# Mutating a minibinder against a tail assembly chaperone

The starting design is a helical minibinder of 82 residues that lays its third helix against a tail assembly chaperone from Enterobacterales. All structures and binding effects described here are computed, and none has been measured.

Target sequence: MAKKIVPPEETAAADLEILNPDRTINIAGEKLTVREYNLVDSLEMHEPIAALTQALAAVMQDGPLFYEDVEAILARQVAIVPLLAARAVDKPASWAEKLSATDGAILLDWWWVVNRHFFMTAAVRRITVQAAREKRQQWDSPLSSPPSSGPDIMQSDSATTPGAS

Starting binder: MTIEEAFDLAIKRLEKRGQKKLVRRVRRLKEEYLIVGEDSDVVLSRLQMIAYAVEKGDYYLIEEAIEFARDAIDELKRRKRQ

Computed backbone of the complex, before any changes:
């Protein structure tokens, strides 16, 4: 089916609804398409993403993560959640802060569902890295832990010597 | 889109995947909704979430989304009986 020729901005909004009818939802009188984070989103929001990821990881270490656990975590993160959720519909945090409880719940549900793989993968990776660090410390020195801040980069990756491994 | 359109999108996607048991569940849910027939952005959102979950092929999310849609429709039914 060929696209019709119309002004770009109005066409883009209409095209998004046609292409994504399931995730173009009504929030606060607007039709908004909920999207996955891109690279720029993850970099610009590094700190709040890391904070939420850390909170998720802490709960996941104690067992499976149920949606009720996610709701509790989000309720504790009032400072960052409006920013994170609004970004998924290309809105500022201030827009999300003004939503009714009903519209806010719709936004949170969709933001989480569309982006939960991003957050869950990051949380699992954090748990895995921490477990590996603890296992390494147990093997090397039960009385002391070496600093983990040493190699942040792979500067000697291409200069491997036989005695280094 | 309308609530009926969202039901039909979810059903169509489930049929394309051969998910006969899930199709029957969502059709039953549509029949329960039509008893009330009231517009609700919450109901619409949760039905769209079923359709989204089916498109992603995420069966745990499909089950979650159907349960959330059922809860929203049950709330509408309770309000009508008051």
């Amino acid at each position: 089916m060929a696209k019709k020729i119309v002004p770009p901005e109005e066409t883009a909004a209409a095209d998004l609804e046609i292409l994504n009818p399931d995730r173009t939802i009504n929030i606060a009188g607007e039709k908004l398409t909920v999207r996955e984070y891109n690279l720029v989103d993850s970099l610009e929001m590094h700190e709040p993403i890391a904070a939420l990821t850390q909170a998720l990881a802490a709960v996941m270490q104690d067992g499976p993560l149920f949606y009720e656990d996610v709701e509790a975590i989000l309720a504790r993160q009032v400072a960052i959640v409006p920013l994170l959720a609004a970004r998924a519909v290309d809105k500022p945090a201030s827009w999300a802060e003004k939503l009714s409880a009903t519209d806010g719940a719709i936004l949170l549900d969709w933001w989480w569902v569309v982006n939960r793989h991003f957050f869950m993968t990051a949380a699992v990776r954090r748990i895995t890295v921490q477990a590996a660090r603890e296992k390494r410390q147990q093997w090397d020195s039960p009385l002391s832990s070496p600093p983990s801040s040493g190699p942040d980069i792979m500067q000697s990756d291409s200069a491997t010597t036989p005695g280094a491994s | 889109m309308t609530i009926e359109e969202a039901f039909d999108l979810a059903i169509k996607r489930l049929e394309k995947r051969g998910q006969k048991k899930l199709v029957r569940r969502v059709r039953r849910l549509k029949e329960e909704y039509l008893i009330v027939g009231e517009d609700s952005d919450v109901v619409l959102s949760r039905l769209q979430m079923i359709a989204y979950a089916v498109e992603k092929g995420d069966y745990y999310l499909i089950e979650e989304a159907i349960e959330f849609a059922r809860d929203a429709i049950d709330e509408l039914k309770r309000r009508k009986r008051q």

Along helix 3, binder Ser45, Met49 and Tyr52 face a target helix bearing Ile106, Asp109, Trp110, Val113 and Val114. On one side, binder Met1, Leu9, Arg13 and Gln48 meet the target loop around Pro21 and Asp22. On the other, binder Asp58 and Glu64 pair with target Arg116, while binder Leu61 and Phe68 rest on target Val113 and Tyr67, respectively.

Each mutant is made from, and compared with, the best design so far, called the template.

## 1. S45M

S45M is predicted to be very harmful. Binder Ser45 sits against target Ile106 and hydrogen bonds to Trp110, whereas the methionine mutant cannot be placed reliably on the target. Methionine lacks the hydroxyl and is much longer, so a lost hydrogen bond and crowding are both plausible causes. The starting design remains the template.

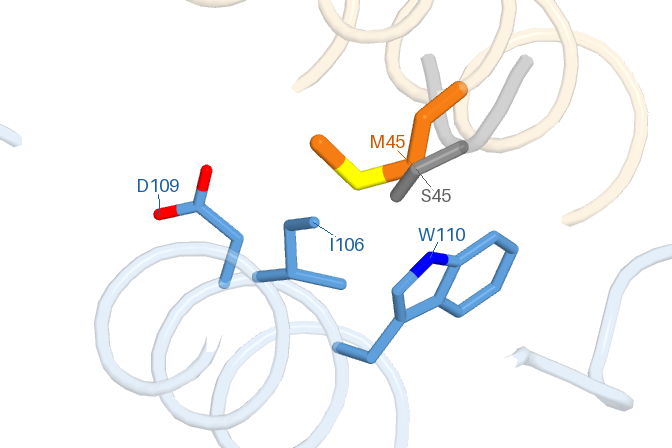
S45M beside target Ile106, Asp109 and Trp110, with the old side chain gray, the new one orange and target residues blue. Dashes in these pictures mark polar contacts in a single prediction; the text goes by what most predictions agree on, which may be fewer bonds.

## 2. Y52N

Y52N is predicted to do great harm and is discarded. Binder Tyr52 spans the target's loop and helix, touching Asp22 and Arg23 as well as Trp110, Val113 and Val114. With asparagine, no dependable binding arrangement emerges. A short polar amide probably cannot cover the surface that the aromatic ring does.

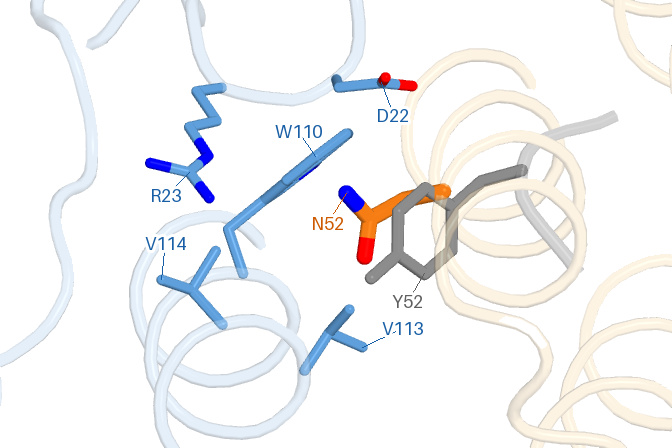
Y52N with target Asp22, Arg23, Trp110, Val113 and Val114.

## 3. D41K and E64M

Together, D41K and E64M are predicted to be helpful. On helix 3, binder Asp41 only grazes target Asn26 and Ile106, but lysine lies along Thr102 and Ile106 and forms a salt bridge with Asp103. On helix 4, Met64 trades the glutamate's salt bridge to target Arg116 for packing against Tyr67.

Both make chemical sense, with a positive charge beside an acid and a nonpolar chain beside a ring, but their contributions cannot be separated. Both enter the template.

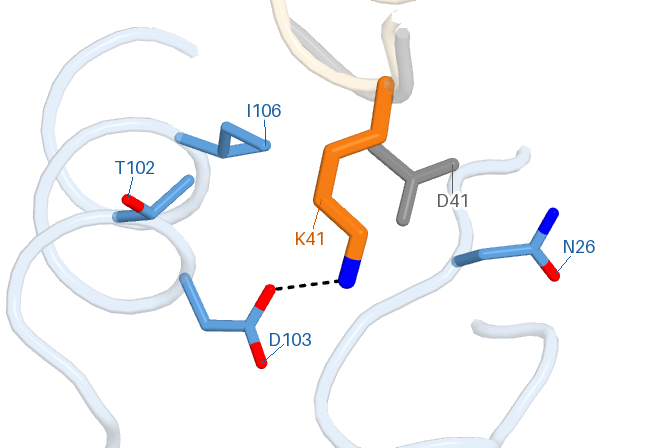
D41K with target Asn26, Thr102, Asp103 and Ile106.

## 4. R46G and Q48M

The pair R46G and Q48M is predicted to be severely harmful, so the template stands. Binder Met48 still touches target Pro21, Asp22 and Trp110, but loses the glutamine's hydrogen bonds to the backbone of Pro21 and Thr24. Neither arginine nor glycine at binder position 46 makes a steady contact here, though glycine could loosen helix 3 and removes a positive charge near an acidic surface. Either mutation could be responsible.

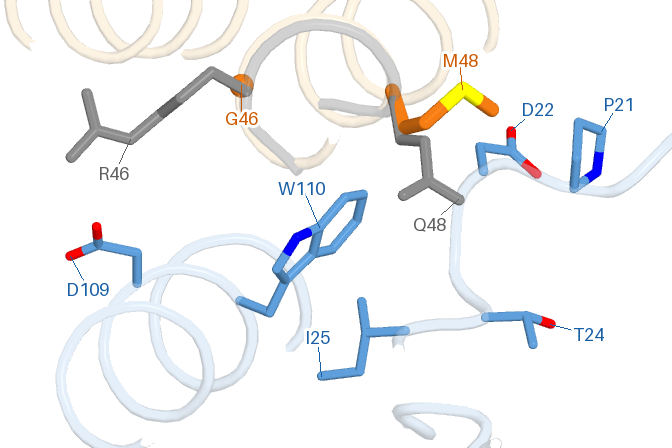
Q48M and R46G with target Pro21, Asp22, Thr24, Ile25, Asp109 and Trp110.

## 5. F68L

F68L is predicted to be harmless, without being a gain, and is not kept. Leucine on helix 4 leans on target Tyr67 as phenylalanine does, suggesting that this contact needs no aromatic partner. Elsewhere, binder Tyr60 gains a hydrogen bond to the backbone of target Leu65, while binder Met1 and Gln48 lose contacts with the target loop.

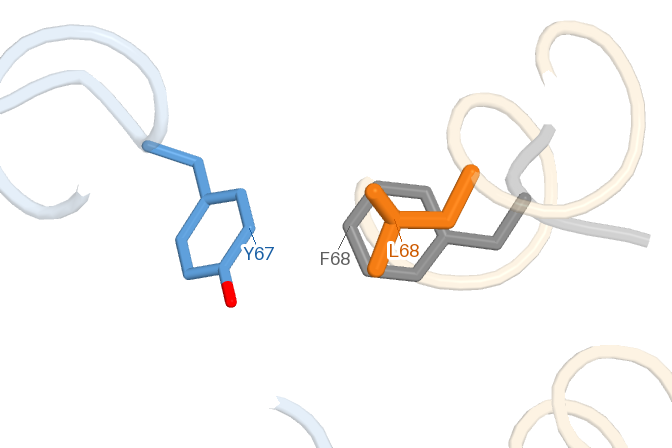
F68L beside target Tyr67.

## 6. L9F

The prediction for L9F is that it is harmful. On helix 1, the template's Leu9 touches target Asp22, while phenylalanine meets Glu17 and Pro21 instead. The larger ring may fit less comfortably beside this loop, although the contacts offer no clear explanation. Leucine stays.

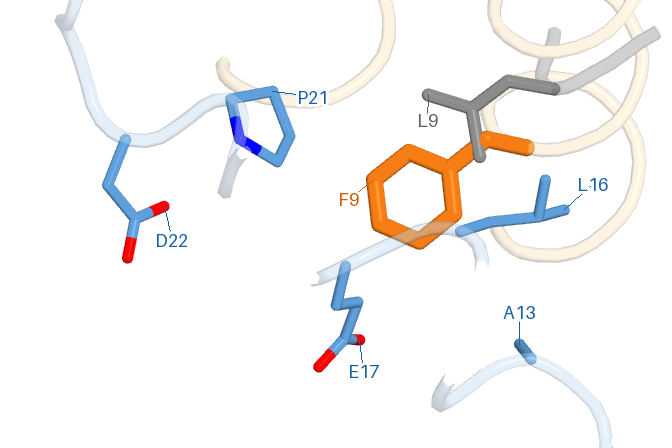
L9F with target Ala13, Leu16, Glu17, Pro21 and Asp22.

## 7. M1Q

M1Q comes out as neutral in the prediction and is not carried forward. The binder's first residue lets go of target Pro21, and binder Gln48 loses its hydrogen bonds to the target backbone and its contact with Asp22. That these losses cost nothing apparent suggests they contribute little.

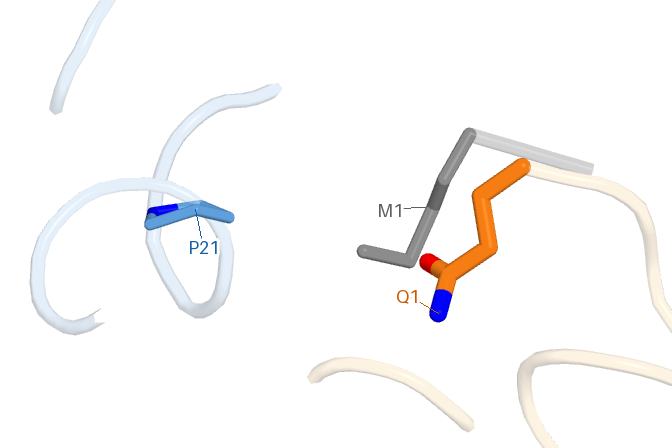
M1Q beside target Pro21.

## 8. D58Q

D58Q is predicted to be harmful. Binder Asp58, in the loop before helix 4, forms a salt bridge with target Arg116, whereas neutral glutamine finds no lasting partner. Binder Phe68 gains a contact with target Asp109, and binder Met1 leaves target Pro21. Losing the charge pair is the simplest explanation, and the template keeps its aspartate.

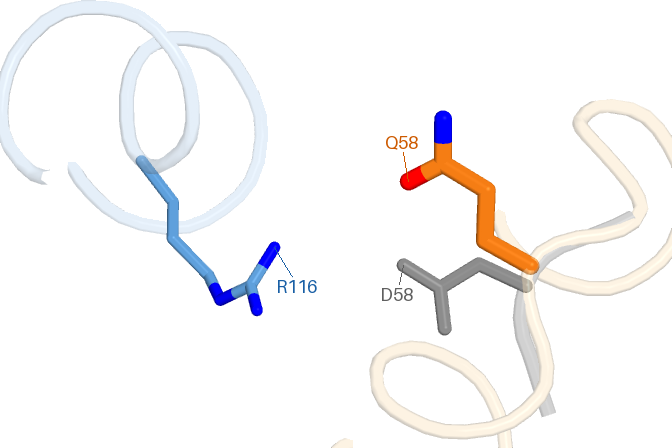
D58Q beside target Arg116.

## 9. F68M

F68M is predicted to be helpful and joins the template. Binder Met68 keeps the contact with target Tyr67 and also reaches Asp109 and Val113. A flexible, unbranched chain seems to fit where neither phenylalanine nor leucine does as well.

The neighbours adjust too. Binder Arg46 gains a salt bridge with target Glu71, and binder Met64 settles against target Trp112 and Arg116, while binder Met1 and Gln48 give up some loop contacts.

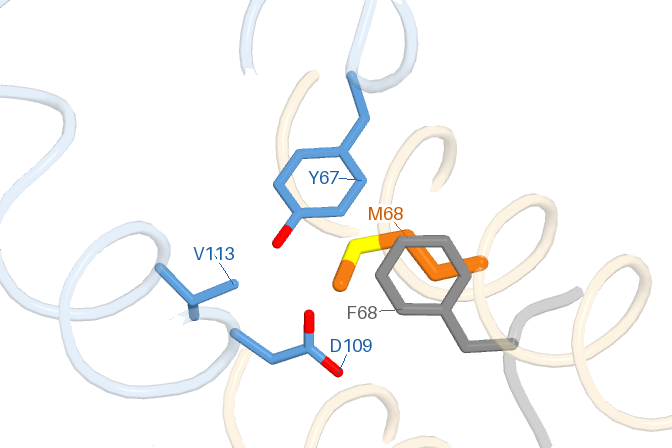
F68M with target Tyr67, Asp109 and Val113.

## 10. R13Y and S45W

Combining R13Y with S45W is predicted to be very harmful, and neither is kept. Binder position 13 exchanges its salt bridge with target Asp22 for contact with Leu16. Binder Trp45 lies against target Ala105, Ile106 and Asp109, hydrogen bonding to Asp109 where serine bonded to Trp110.

The whole binder moves. Some new contacts form, but its Lys41 loses the bridge to target Asp103 and its Tyr52 leaves target Asp22. Bulk at position 45 may force the shift, which would agree with S45M, though R13Y could share the blame.

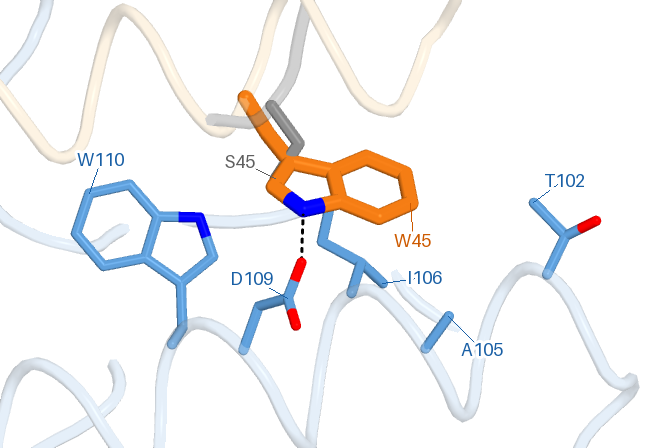
S45W with target Thr102, Ala105, Ile106, Asp109 and Trp110, the old binder laid onto the new pose.

## 11. K20T, E55S and R81A

K20T, E55S and R81A are together predicted to be harmless, leaving the template unchanged. Binder positions 20 and 81, on helices 2 and 4, have no persistent contact with the target before or after. Position 55 on helix 3 only brushes target Asp22 as either residue. Little changes at the interface, which fits the outcome.

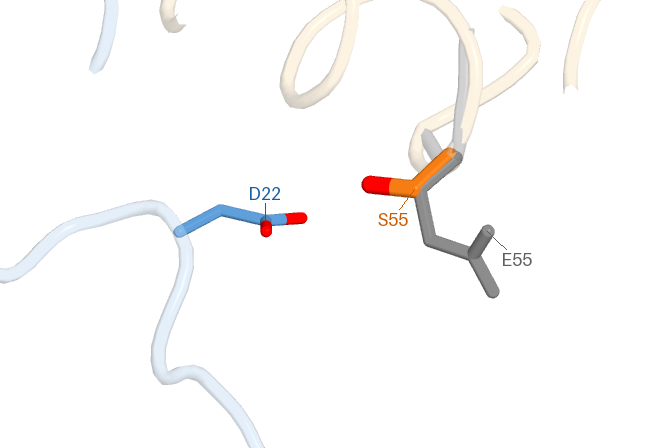
E55S beside target Asp22.

## 12. K12N, M49I and E55S

The mutant carrying K12N, M49I and E55S is predicted to be helpful and becomes the template. Binder position 12 stays clear of the target. Binder Ile49 covers target Asp109, Trp110 and Val113 just as methionine does, but with a stiffer, branched chain that may fit more snugly. Binder Ser55 now hydrogen bonds to target Asp22, replacing an acid that lay near another acid.

E55S brought no evident gain in the previous combination, where that bond was absent, and no single mutation can be credited here.

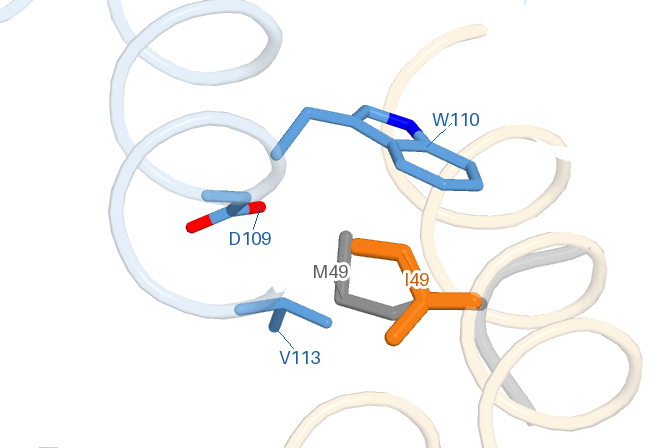
M49I with target Asp109, Trp110 and Val113.

## 13. M68F

The reversion M68F is predicted to be harmful. Phenylalanine touches target Tyr67 and Asp109 but misses Val113, and binder Arg46 loses its salt bridge with target Glu71. This mirrors mutant 9 and supports the idea that methionine both fills this site and favors the neighbouring charge pair. Met68 is retained.

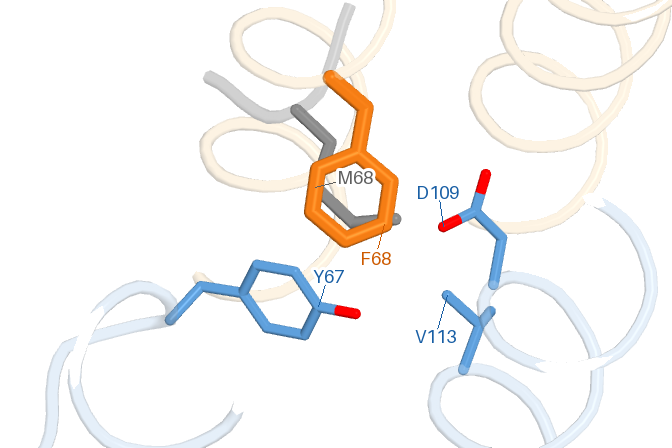
M68F with target Tyr67, Asp109 and Val113.

## 14. R46I

R46I is predicted to be strongly harmful and is dropped. In this template, binder Arg46 forms salt bridges with target Glu71 and Asp109, while isoleucine makes no stable contact. Binder Lys41 also slips from target Thr102, and binder Met68 from target Val113. The acidic patch appears to need a long, positive side chain, which may also bear on the result of mutant 4.

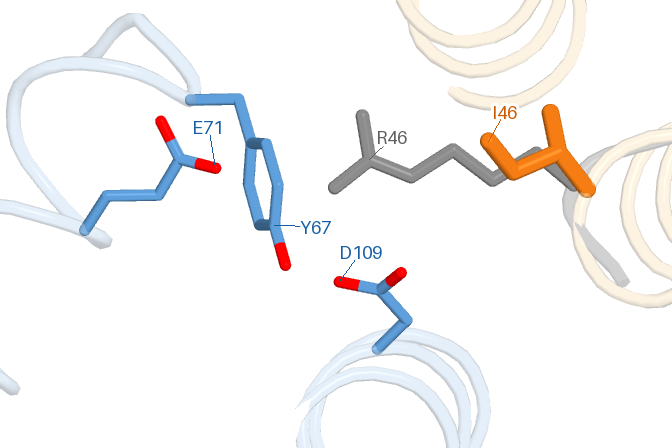
R46I with target Tyr67, Glu71 and Asp109.

## 15. K41R, D58E and Y60E

As a set, K41R, D58E and Y60E are predicted to be neutral and are not adopted. Binder Arg41 preserves the lysine's contacts and adds a hydrogen bond to the backbone of target Asn26. Binder Asp58 has no steady partner in this template, and glutamate there only skims target Arg116. Binder Glu60 forms a salt bridge with that arginine in place of the tyrosine's packing.

Binder Met1 and Arg13 pick up target Asn20 and Glu17, respectively, while binder Leu61 leaves target Val113. These exchanges seem roughly to balance.

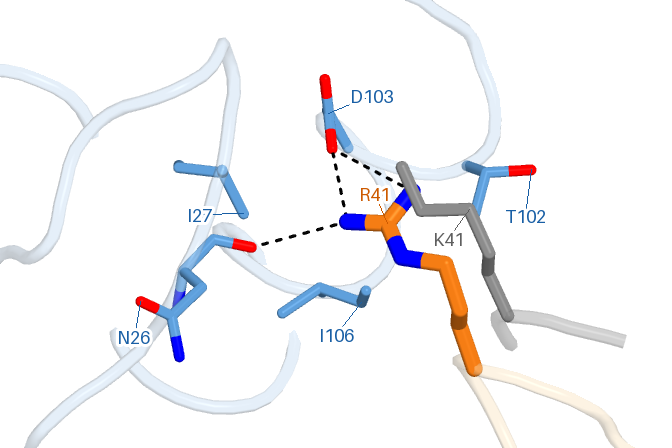
K41R with target Asn26, Ile27, Thr102, Asp103 and Ile106.

## 16. R46E, Y52A and Y60F

R46E, Y52A and Y60F are jointly predicted to be highly harmful, and the template holds. The mutant has no trustworthy placement, so only the old contacts can guide interpretation. Binder Glu46 would face the like charges of target Glu71 and Asp109, and binder Ala52 lacks the ring that spans the target's loop and helix. Y60F, beside target Arg116, looks milder, but its effect is not isolated.

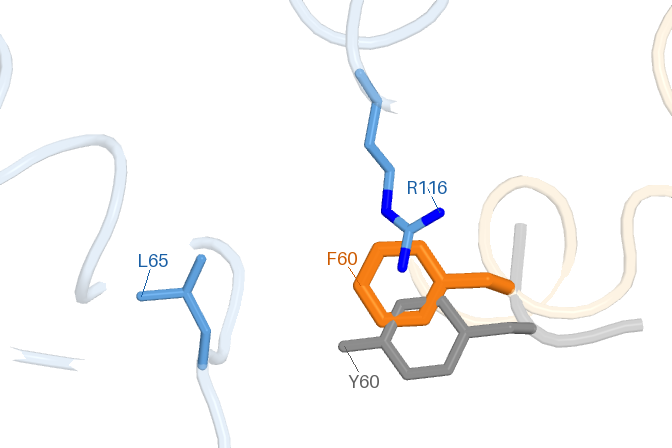
Y60F with target Leu65 and Arg116, the mutant laid onto the earlier design's pose.

## 17. Q48L

Q48L is predicted to be harmless but offers no advantage, so glutamine stays. By now binder Gln48 makes only glancing contact with target Trp110. Leucine rests more fully on that ring to no evident benefit, suggesting that this position carries little of the interface.

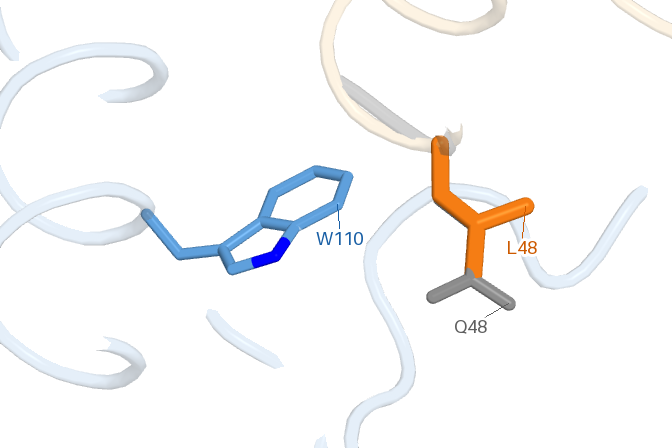
Q48L beside target Trp110.

## 18. R13W, S45A and I49T

For R13W, S45A and I49T together, the predicted effect is very harmful, and none is kept. Binder Trp13 meets target Leu16 and Leu19 at the expense of the salt bridge to Asp22. Binder Ala45 still touches target Ile106 and has a backbone hydrogen bond to Trp110, but lacks the hydroxyl. The smaller, more polar Thr49 keeps target Trp110 and Val113 and loses Asp109.

The binder shifts, its Lys16 pairing with target Asp15 and its Arg46 leaning on target Asp109. Mutant 10 also altered positions 13 and 45 and also moved, but neither case identifies a single cause.

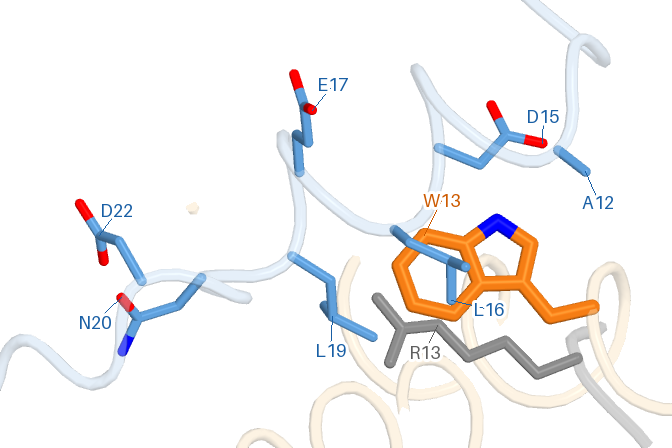
R13W with target Ala12, Asp15, Leu16, Glu17, Leu19, Asn20 and Asp22.

## The final design

The best design is mutant 12, which carries K12N, D41K, M49I, E55S, E64M and F68M. It is predicted to be far better than the start, and its interface is modelled with confidence.

Final binder: MTIEEAFDLAINRLEKRGQKKLVRRVRRLKEEYLIVGEDSKVVLSRLQIIAYAVSKGDYYLIEMAIEMARDAIDELKRRKRQ

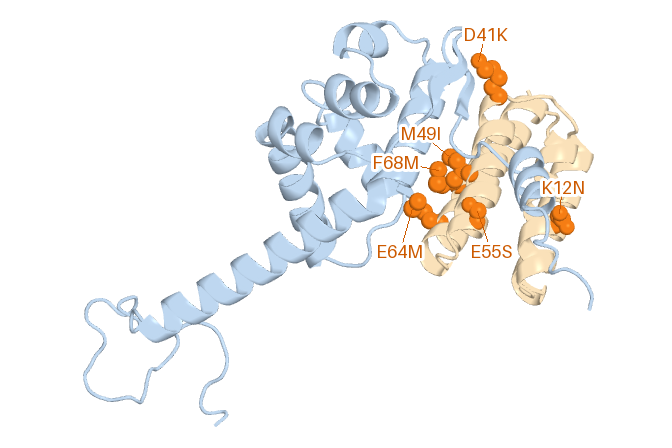
The whole final complex, with the target pale blue, the binder pale orange and side chains that differ from the start as orange spheres.

## What this target wants from a binder

The predictions favor a helix seated on the target surface from Ile106 to Val114. Along it, the binder does best with a small serine at 45, a hydrophobic residue such as isoleucine at 49, and a broad tyrosine ring at 52. Beside it, methionines at 64 and 68 cover the area around target Tyr67, with the clearest evidence for Met68.

Around this core, the predictions favor complementary polar groups, above all binder Arg46 against target Glu71 and Asp109. The favored designs also place lysine or arginine at 41 near target Asp103, and Arg13 and Ser55 near target Asp22. An acid at binder position 58 is preferred to glutamine, although its salt bridge does not persist in the final design.

Binder positions 1, 20 and 81 appear tolerant, and 48 accepts leucine. The changes to avoid, by these predictions, are bulk at 45, a small residue at 52 and loss of the positive charge at 46.